# Side-chain replacements in a minibinder for an archaeal cupin

One isoleucine does double duty on the target, a cupin domain-containing protein from Archaea. Its backbone pairs with a strand of the starting minibinder, while its side chain nestles against that strand and the second of the binder's two helices. Every structure and binding outcome here comes from computation, not measurement.

Target sequence: MSVRIRKLAEEPGEQVTEEGFSGVNNVWVVQKRDEMGPFSSRIFRIEPGGHTDLHSHDREHIAVVIRGTCRVEGNGAVEDVREGSIIAVGKGVNHRFTNTGQKRIALLIMNFFQAPSE

Starting binder, 72 residues: RKYIELSSSSLNSPSFLKFILRAIRVIYPVFKDYVKNGSYDFDDDDEELLIAIELLEDLMEEFEEELEKMSN

Predicted complex (target, then binder):
Amino acid sequence: MSVRIRKLAEEPGEQVTEEGFSGVNNVWVVQKRDEMGPFSSRIFRIEPGGHTDLHSHDREHIAVVIRGTCRVEGNGAVEDVREGSIIAVGKGVNHRFTNTGQKRIALLIMNFFQAPSE
Amino acid sequence: RKYIELSSSSLNSPSFLKFILRAIRVIYPVFKDYVKNGSYDFDDDDEELLIAIELLEDLMEEFEEELEKMSN
Repeated sequence: MSVRIRKLAEEPGEQVTEEGFSGVNNVWVVQKRDEMGPFSSRIFRIEPGGHTDLHSHDREHIAVVIRGTCRVEGNGAVEDVREGSIIAVGKGVNHRFTNTGQKRIALLIMNFFQAPSE
Repeated sequence: RKYIELSSSSLNSPSFLKFILRAIRVIYPVFKDYVKNGSYDFDDDDEELLIAIELLEDLMEEFEEELEKMSN
């Protein structure tokens, strides 16, 4: 039987050990989806005081705050965004997500490796 | 709900809205499948999944409406 059943809560994820990250856990939700185009999706779980690296990349991605409040830095701005907010990050835009709160937060990250040319 | 763009290009372009909507349409059934095929024990991590499903449903509706306005 090759039916796979996954509970997101049972996915332990991987601690992100890259330099500039602190308190970030990664759970892959979708990877290697050739039929849907070059696409991946993952959940970042960020502990209080934790943050992603401040960086940019040459792909677009979309983040949805699915739990908690996230501080978003980038493009000369700083904003605090709550659960239900969507963050669209363009190619080459420096950005960092930070948990300034008291509880673990979660971000749903959706990456496209070939953005529309229009 | 708040929509934030960190971009040099406008979020109101039809191309970008289609891109976002396509991304959400790809991931939404994955989350629904987790609920349908998984346990119904609702702890903190299961709550994240339920919240994500509701948010994705709302976002799909909002972006479909916005894109429709641009097409008409």

Each trial is compared with the baseline, the best design so far. Replacements always refer to the binder.

## Trial 1: S7G

What happens when Ser7, in the loop after the binder's strand, becomes glycine?

Prediction: S7G outperforms the starting design in silico and becomes the baseline. Serine grazes target Gly90 and Val93, glycine grazes Asn75 and Val93, and binder Leu6 gains target Gly74. Glycine's small size and flexibility may help the strand's end settle.

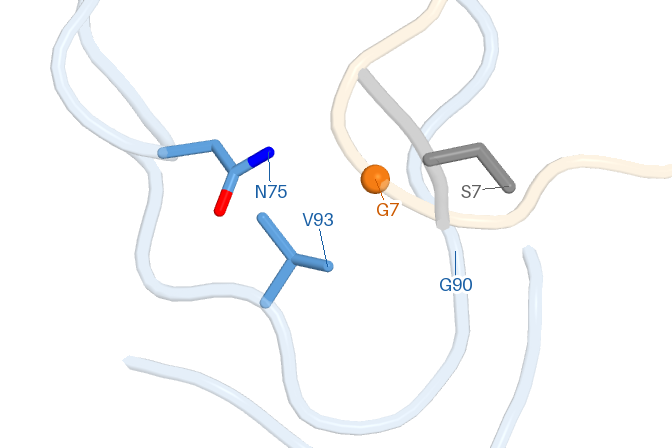
S7G near target Asn75, Gly90 and Val93, with the old side chain gray, the new orange and target residues blue. In every panel, a dashed line is a polar contact in that particular model; the text goes by what most predictions agree on, which may be fewer bonds.

## Trial 2: G7L

How does leucine fare at the same position?

Prediction: G7L underperforms in silico, so glycine stays. The light contacts with target Asn75 and Val93 give way to a complex that cannot be placed reliably. The loop may lack room for leucine.

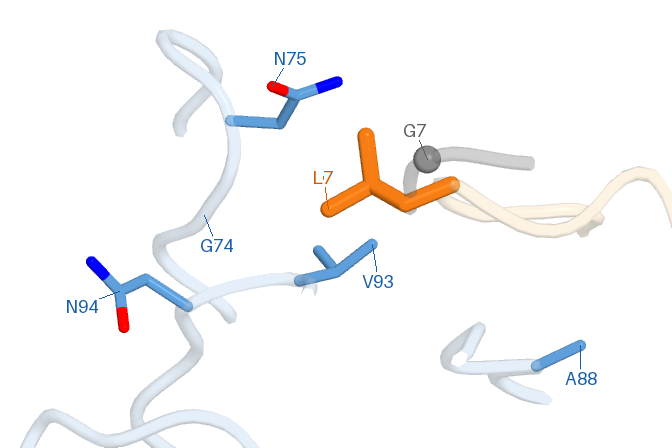
G7L near target Gly74, Asn75 and Val93.

## Trial 3: S15P and F16S

What do proline and serine do early in the first helix?

Prediction: The pair is expected to destabilize the complex and is dropped. Ser15 only brushes target Pro116, whereas Pro15 meets Glu60 and Ala88. Phe16 lies against target Glu60, Ile62, Phe112 and Pro116, but Ser16 holds no lasting contact. Losing the ring is a plausible cause, though neither replacement is tested alone.

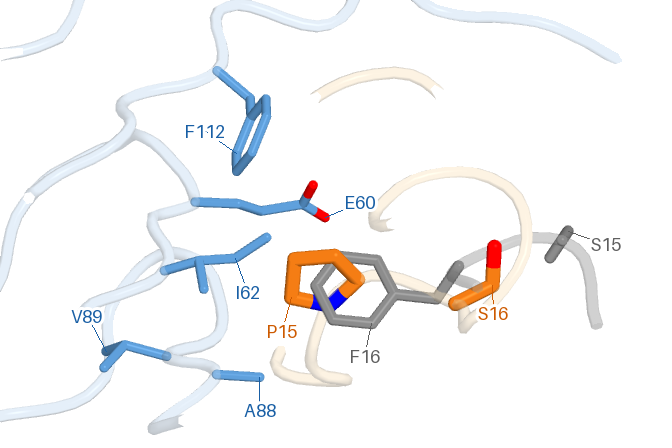
S15P and F16S near target Glu60, Ile62 and Phe112, with the old binder laid onto the new pose.

## Trial 4: I4V and I51L

What follows from valine in the strand and leucine in the second helix?

Prediction: Together they outperform the baseline in silico and are carried forward. Val4 keeps the backbone hydrogen bonds to target Ile86 and Ala88, trading side-chain contact with Val81 for Glu79. Ile51 skims target Ile66 and Glu83, while Leu51 rests on Arg67. Valine suits strands and leucine suits helices, so either could contribute.

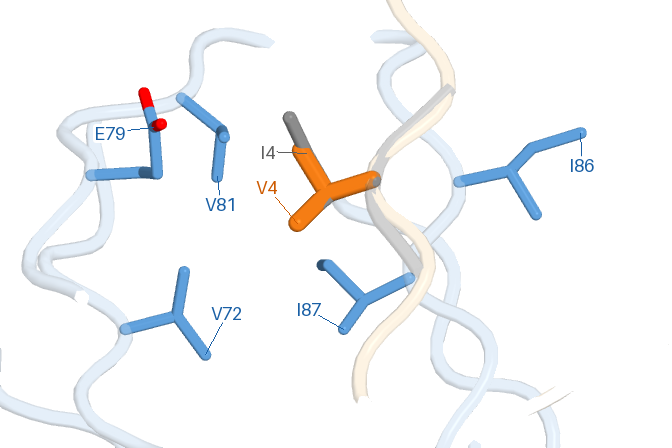
I4V among target Glu79, Val81, Ile86 and Ile87.

## Trial 5: V30I

What does an extra carbon do at the first helix's Val30?

Prediction: V30I performs about the same in silico, and valine remains. Both side chains touch target Val29, but isoleucine loses Ile5, so the added bulk apparently finds nothing to fill.

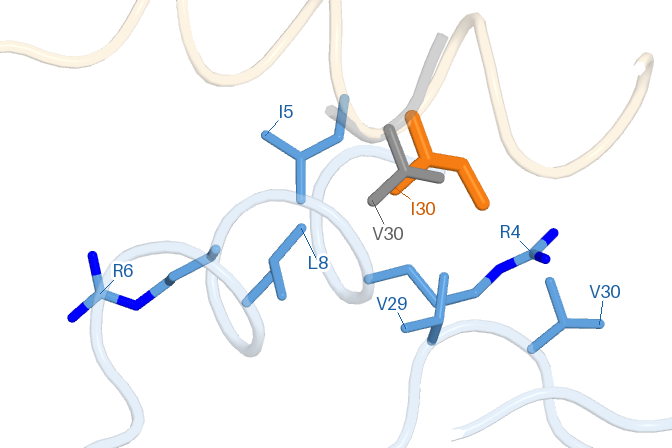
V30I beside target Ile5 and Val29.

## Trial 6: L11Y and D45S

How do tyrosine in the loop and serine in the second helix fare?

Prediction: The variant underperforms in silico and is set aside. Leu11 sits on target Ala88, while Tyr11 finds no steady partner. Asp45 forms a salt bridge with target Arg104, but uncharged Ser45 merely brushes Ala9. Either loss could matter.

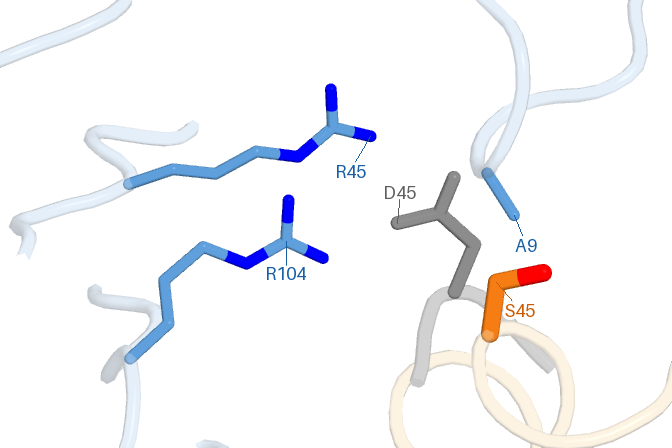
D45S near target Ala9, Arg45 and Arg104.

## Trial 7: F31Y and Y34I

What comes of tyrosine and isoleucine late in the first helix?

Prediction: These replacements are predicted to destabilize the complex, and neither is kept. Tyr31 retains target Ile43 but exchanges Leu8 for Val29 and Leu108. Position 34 shifts from target Arg6 and Lys7 to Ile5 and Leu8. The hydroxyl at 31 may suit its oily surroundings poorly, though its effect is not isolated.

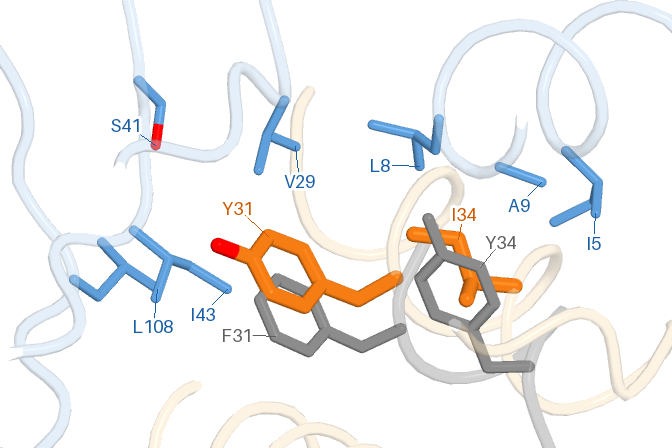
F31Y and Y34I near target Ile5, Leu8, Val29, Ile43 and Leu108.

## Trial 8: R22E and E48S

What if the first helix has a charge reversed and the second has one removed?

Prediction: Modelled stability is essentially unchanged, and the baseline stands. Glu22 loses arginine's contact with target Met36. Ser48 touches target Arg67 but gives up glutamate's salt bridges to Arg45 and Arg104. New packing elsewhere, including binder Ile20 on target Met110, may compensate.

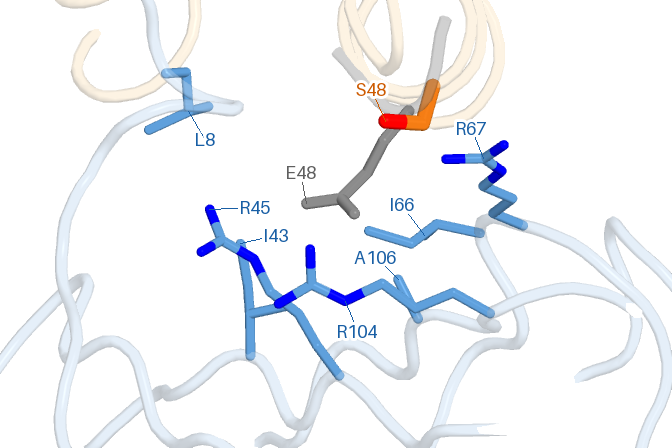
E48S near target Arg45, Arg67 and Arg104.

## Trial 9: L6E

What does glutamate do in place of the strand's Leu6?

Prediction: L6E underperforms by a wide margin in silico and is discarded. Leucine lies against target Gly74, Ile87 and Val89, with backbone hydrogen bonds to Ala88 and Gly90. With glutamate, no dependable binding arrangement emerges. Burying a charge among these nonpolar residues is probably costly.

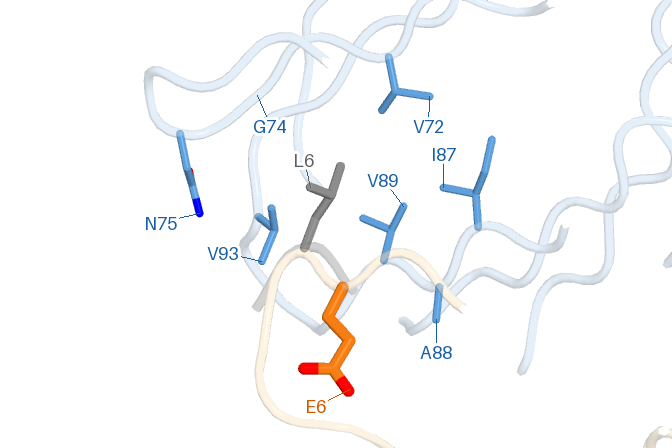
L6E near target Gly74, Ile87 and Val89.

## Trial 10: F31Q

How does glutamine compare with the first helix's Phe31?

Prediction: F31Q is computed to destabilize the complex, so phenylalanine stays. Glutamine hydrogen-bonds to the backbone of target Arg6 and Leu8 and touches Lys7, but loses Ile43. Those bonds seem a poor exchange for a ring in a hydrophobic patch.

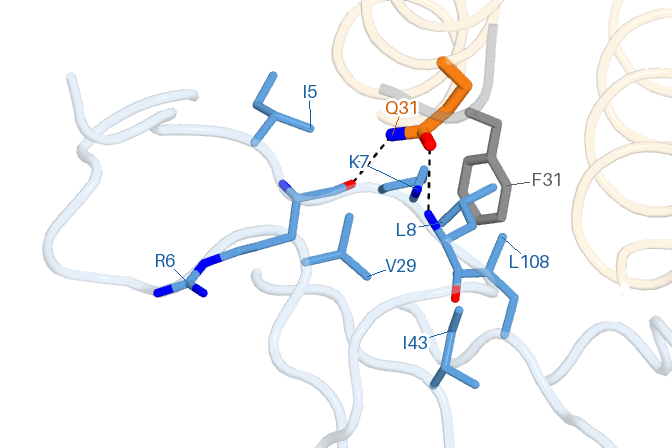
F31Q near target Arg6, Lys7, Leu8 and Ile43.

## Trial 11: R1Q and I24T

What results from glutamine at the binder's tip and threonine in its first helix?

Prediction: The pair underperforms severely in silico and is dropped. In the baseline, Arg1 hydrogen-bonds to the backbone of target Gly84 and touches Ile86, while Ile24 leans on Met110. The variant's placement is too uncertain to assign contacts, and either shorter side chain could be responsible.

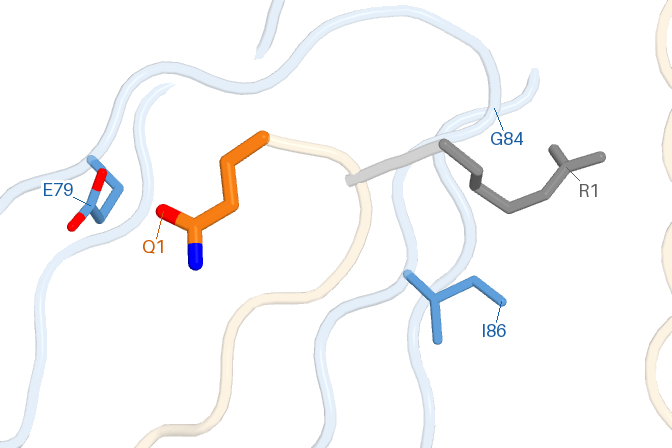
R1Q near target Gly84 and Ile86, with the variant laid onto the earlier design's pose.

## Trial 12: A23F

What happens when Ala23, midway along the first helix, gains a ring?

Prediction: Destabilization is predicted, and alanine is retained. Phenylalanine adds target Ser40, Ser41 and Met110 to alanine's partners, Phe39 and Phe112. However, binder Ile20, Ile24 and Ile27 each lose packing, suggesting that the ring props the helix away.

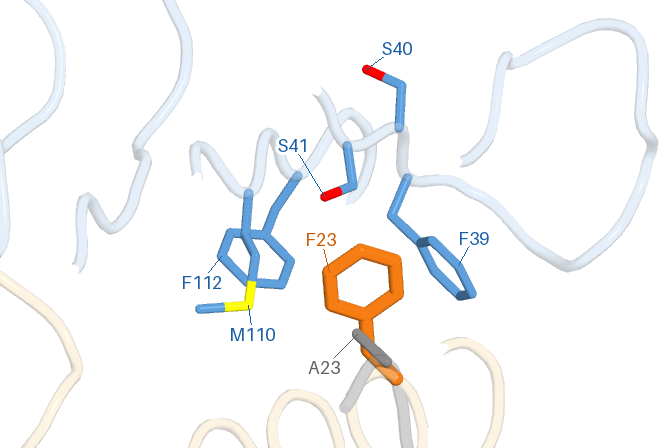
A23F among target Phe39, Ser41, Met110 and Phe112.

## Trial 13: K2E and S13A

How do glutamate in the strand and alanine in the loop fare?

Prediction: The variant roughly matches the baseline in silico and is not adopted. Glu2 loses lysine's salt bridge to target Glu79 but keeps the backbone pairing with Ile86 and adds a hydrogen bond to Ser85. Position 13 has no steady partner either way. Backbone pairing may matter more here than charge.

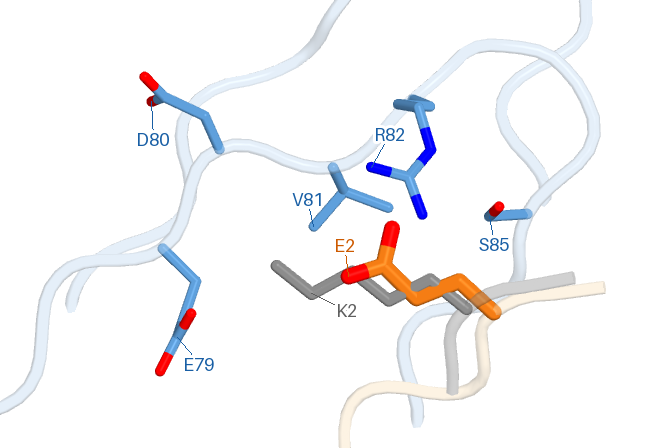
K2E near target Glu79, Asp80 and Ser85.

## Trial 14: V26N

What does asparagine do at the first helix's Val26?

Prediction: V26N underperforms in silico, leaving the baseline unchanged. Valine fits against target Met36 and Phe39, which asparagine hardly reaches. A polar amide is probably a poor match for these greasy side chains.

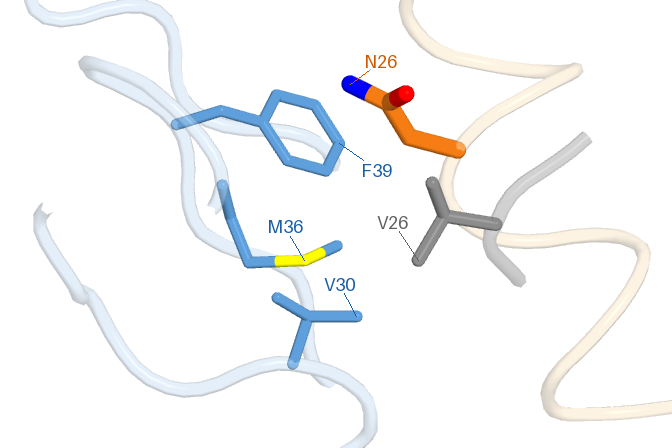
V26N beside target Met36 and Phe39.

## Trial 15: F19M

What if methionine replaces Phe19 in the first helix?

Prediction: F19M is predicted to stabilize the complex and joins the baseline. Methionine keeps target Phe112 and Pro116 but loses Pro38. Binder Ile20 gains target Met110, and binder Asp43 forms a salt bridge with target Lys7. The flexible side chain may let the helix seat better.

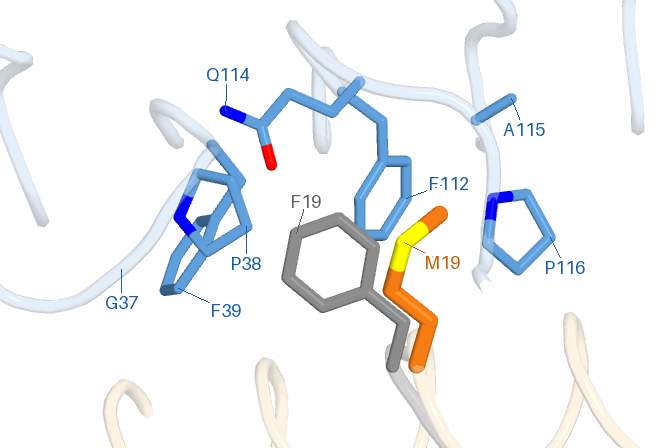
F19M near target Pro38, Phe112 and Pro116.

## Trial 16: L11F and S15P

What comes of phenylalanine in the loop and proline early in the first helix?

Prediction: This pair outperforms the baseline in silico and is kept. Phe11 adds target Ile62 to leucine's partners, Ile86 and Ala88. Pro15 retains target Pro116 and adds Ser117. The ring may cover the nonpolar surface more fully, and proline often suits a helix's start, but their contributions cannot be separated.

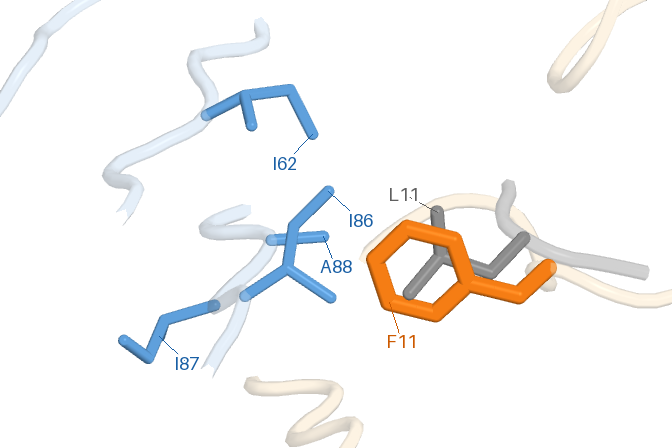
L11F against target Ile62, Ile86 and Ala88.

## What the target wants from a binder

The best design combines S7G, I4V, I51L, F19M, L11F and S15P. It far outperforms the start in silico, with a confidently predicted interface.

Final binder: RKYVELGSSSFNSPPFLKMILRAIRVIYPVFKDYVKNGSYDFDDDDEELLLAIELLEDLMEEFEEELEKMSN

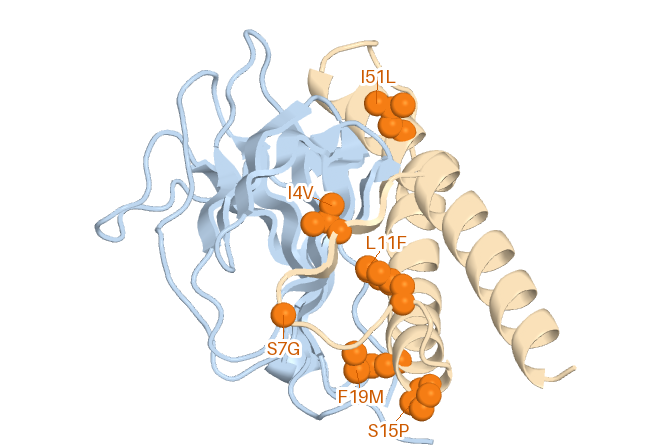
The final complex, with the target pale blue, the binder pale orange and side chains that differ from the start as orange spheres.

The predictions favor a binder strand paired with target Ile86, Ala88 and Gly90, carrying hydrophobic Leu6 and followed by tiny Gly7. Glutamate at 6 and leucine at 7 are best avoided.

Across the target's nonpolar face, they favor shape-matched binder side chains: flexible Met19 on Phe112, small Ala23 and nonpolar Val26 on Phe39, and aromatic Phe31 between Leu8 and Ile43. Avoid bulk at 23 and polar amides at 26 or 31. Binder Arg1, Val4, Phe11, Pro15, Phe16, Ile24 and Leu51 also belong to the favored interface, though their support comes from paired replacements.

Acidic residues on the binder's second helix meet target Arg45, Arg67 and Arg104. Still, variants lacking the salt bridges of binder Glu48 or Lys2 hold level, so the predictions appear to favor backbone pairing and hydrophobic fit over those charge pairs.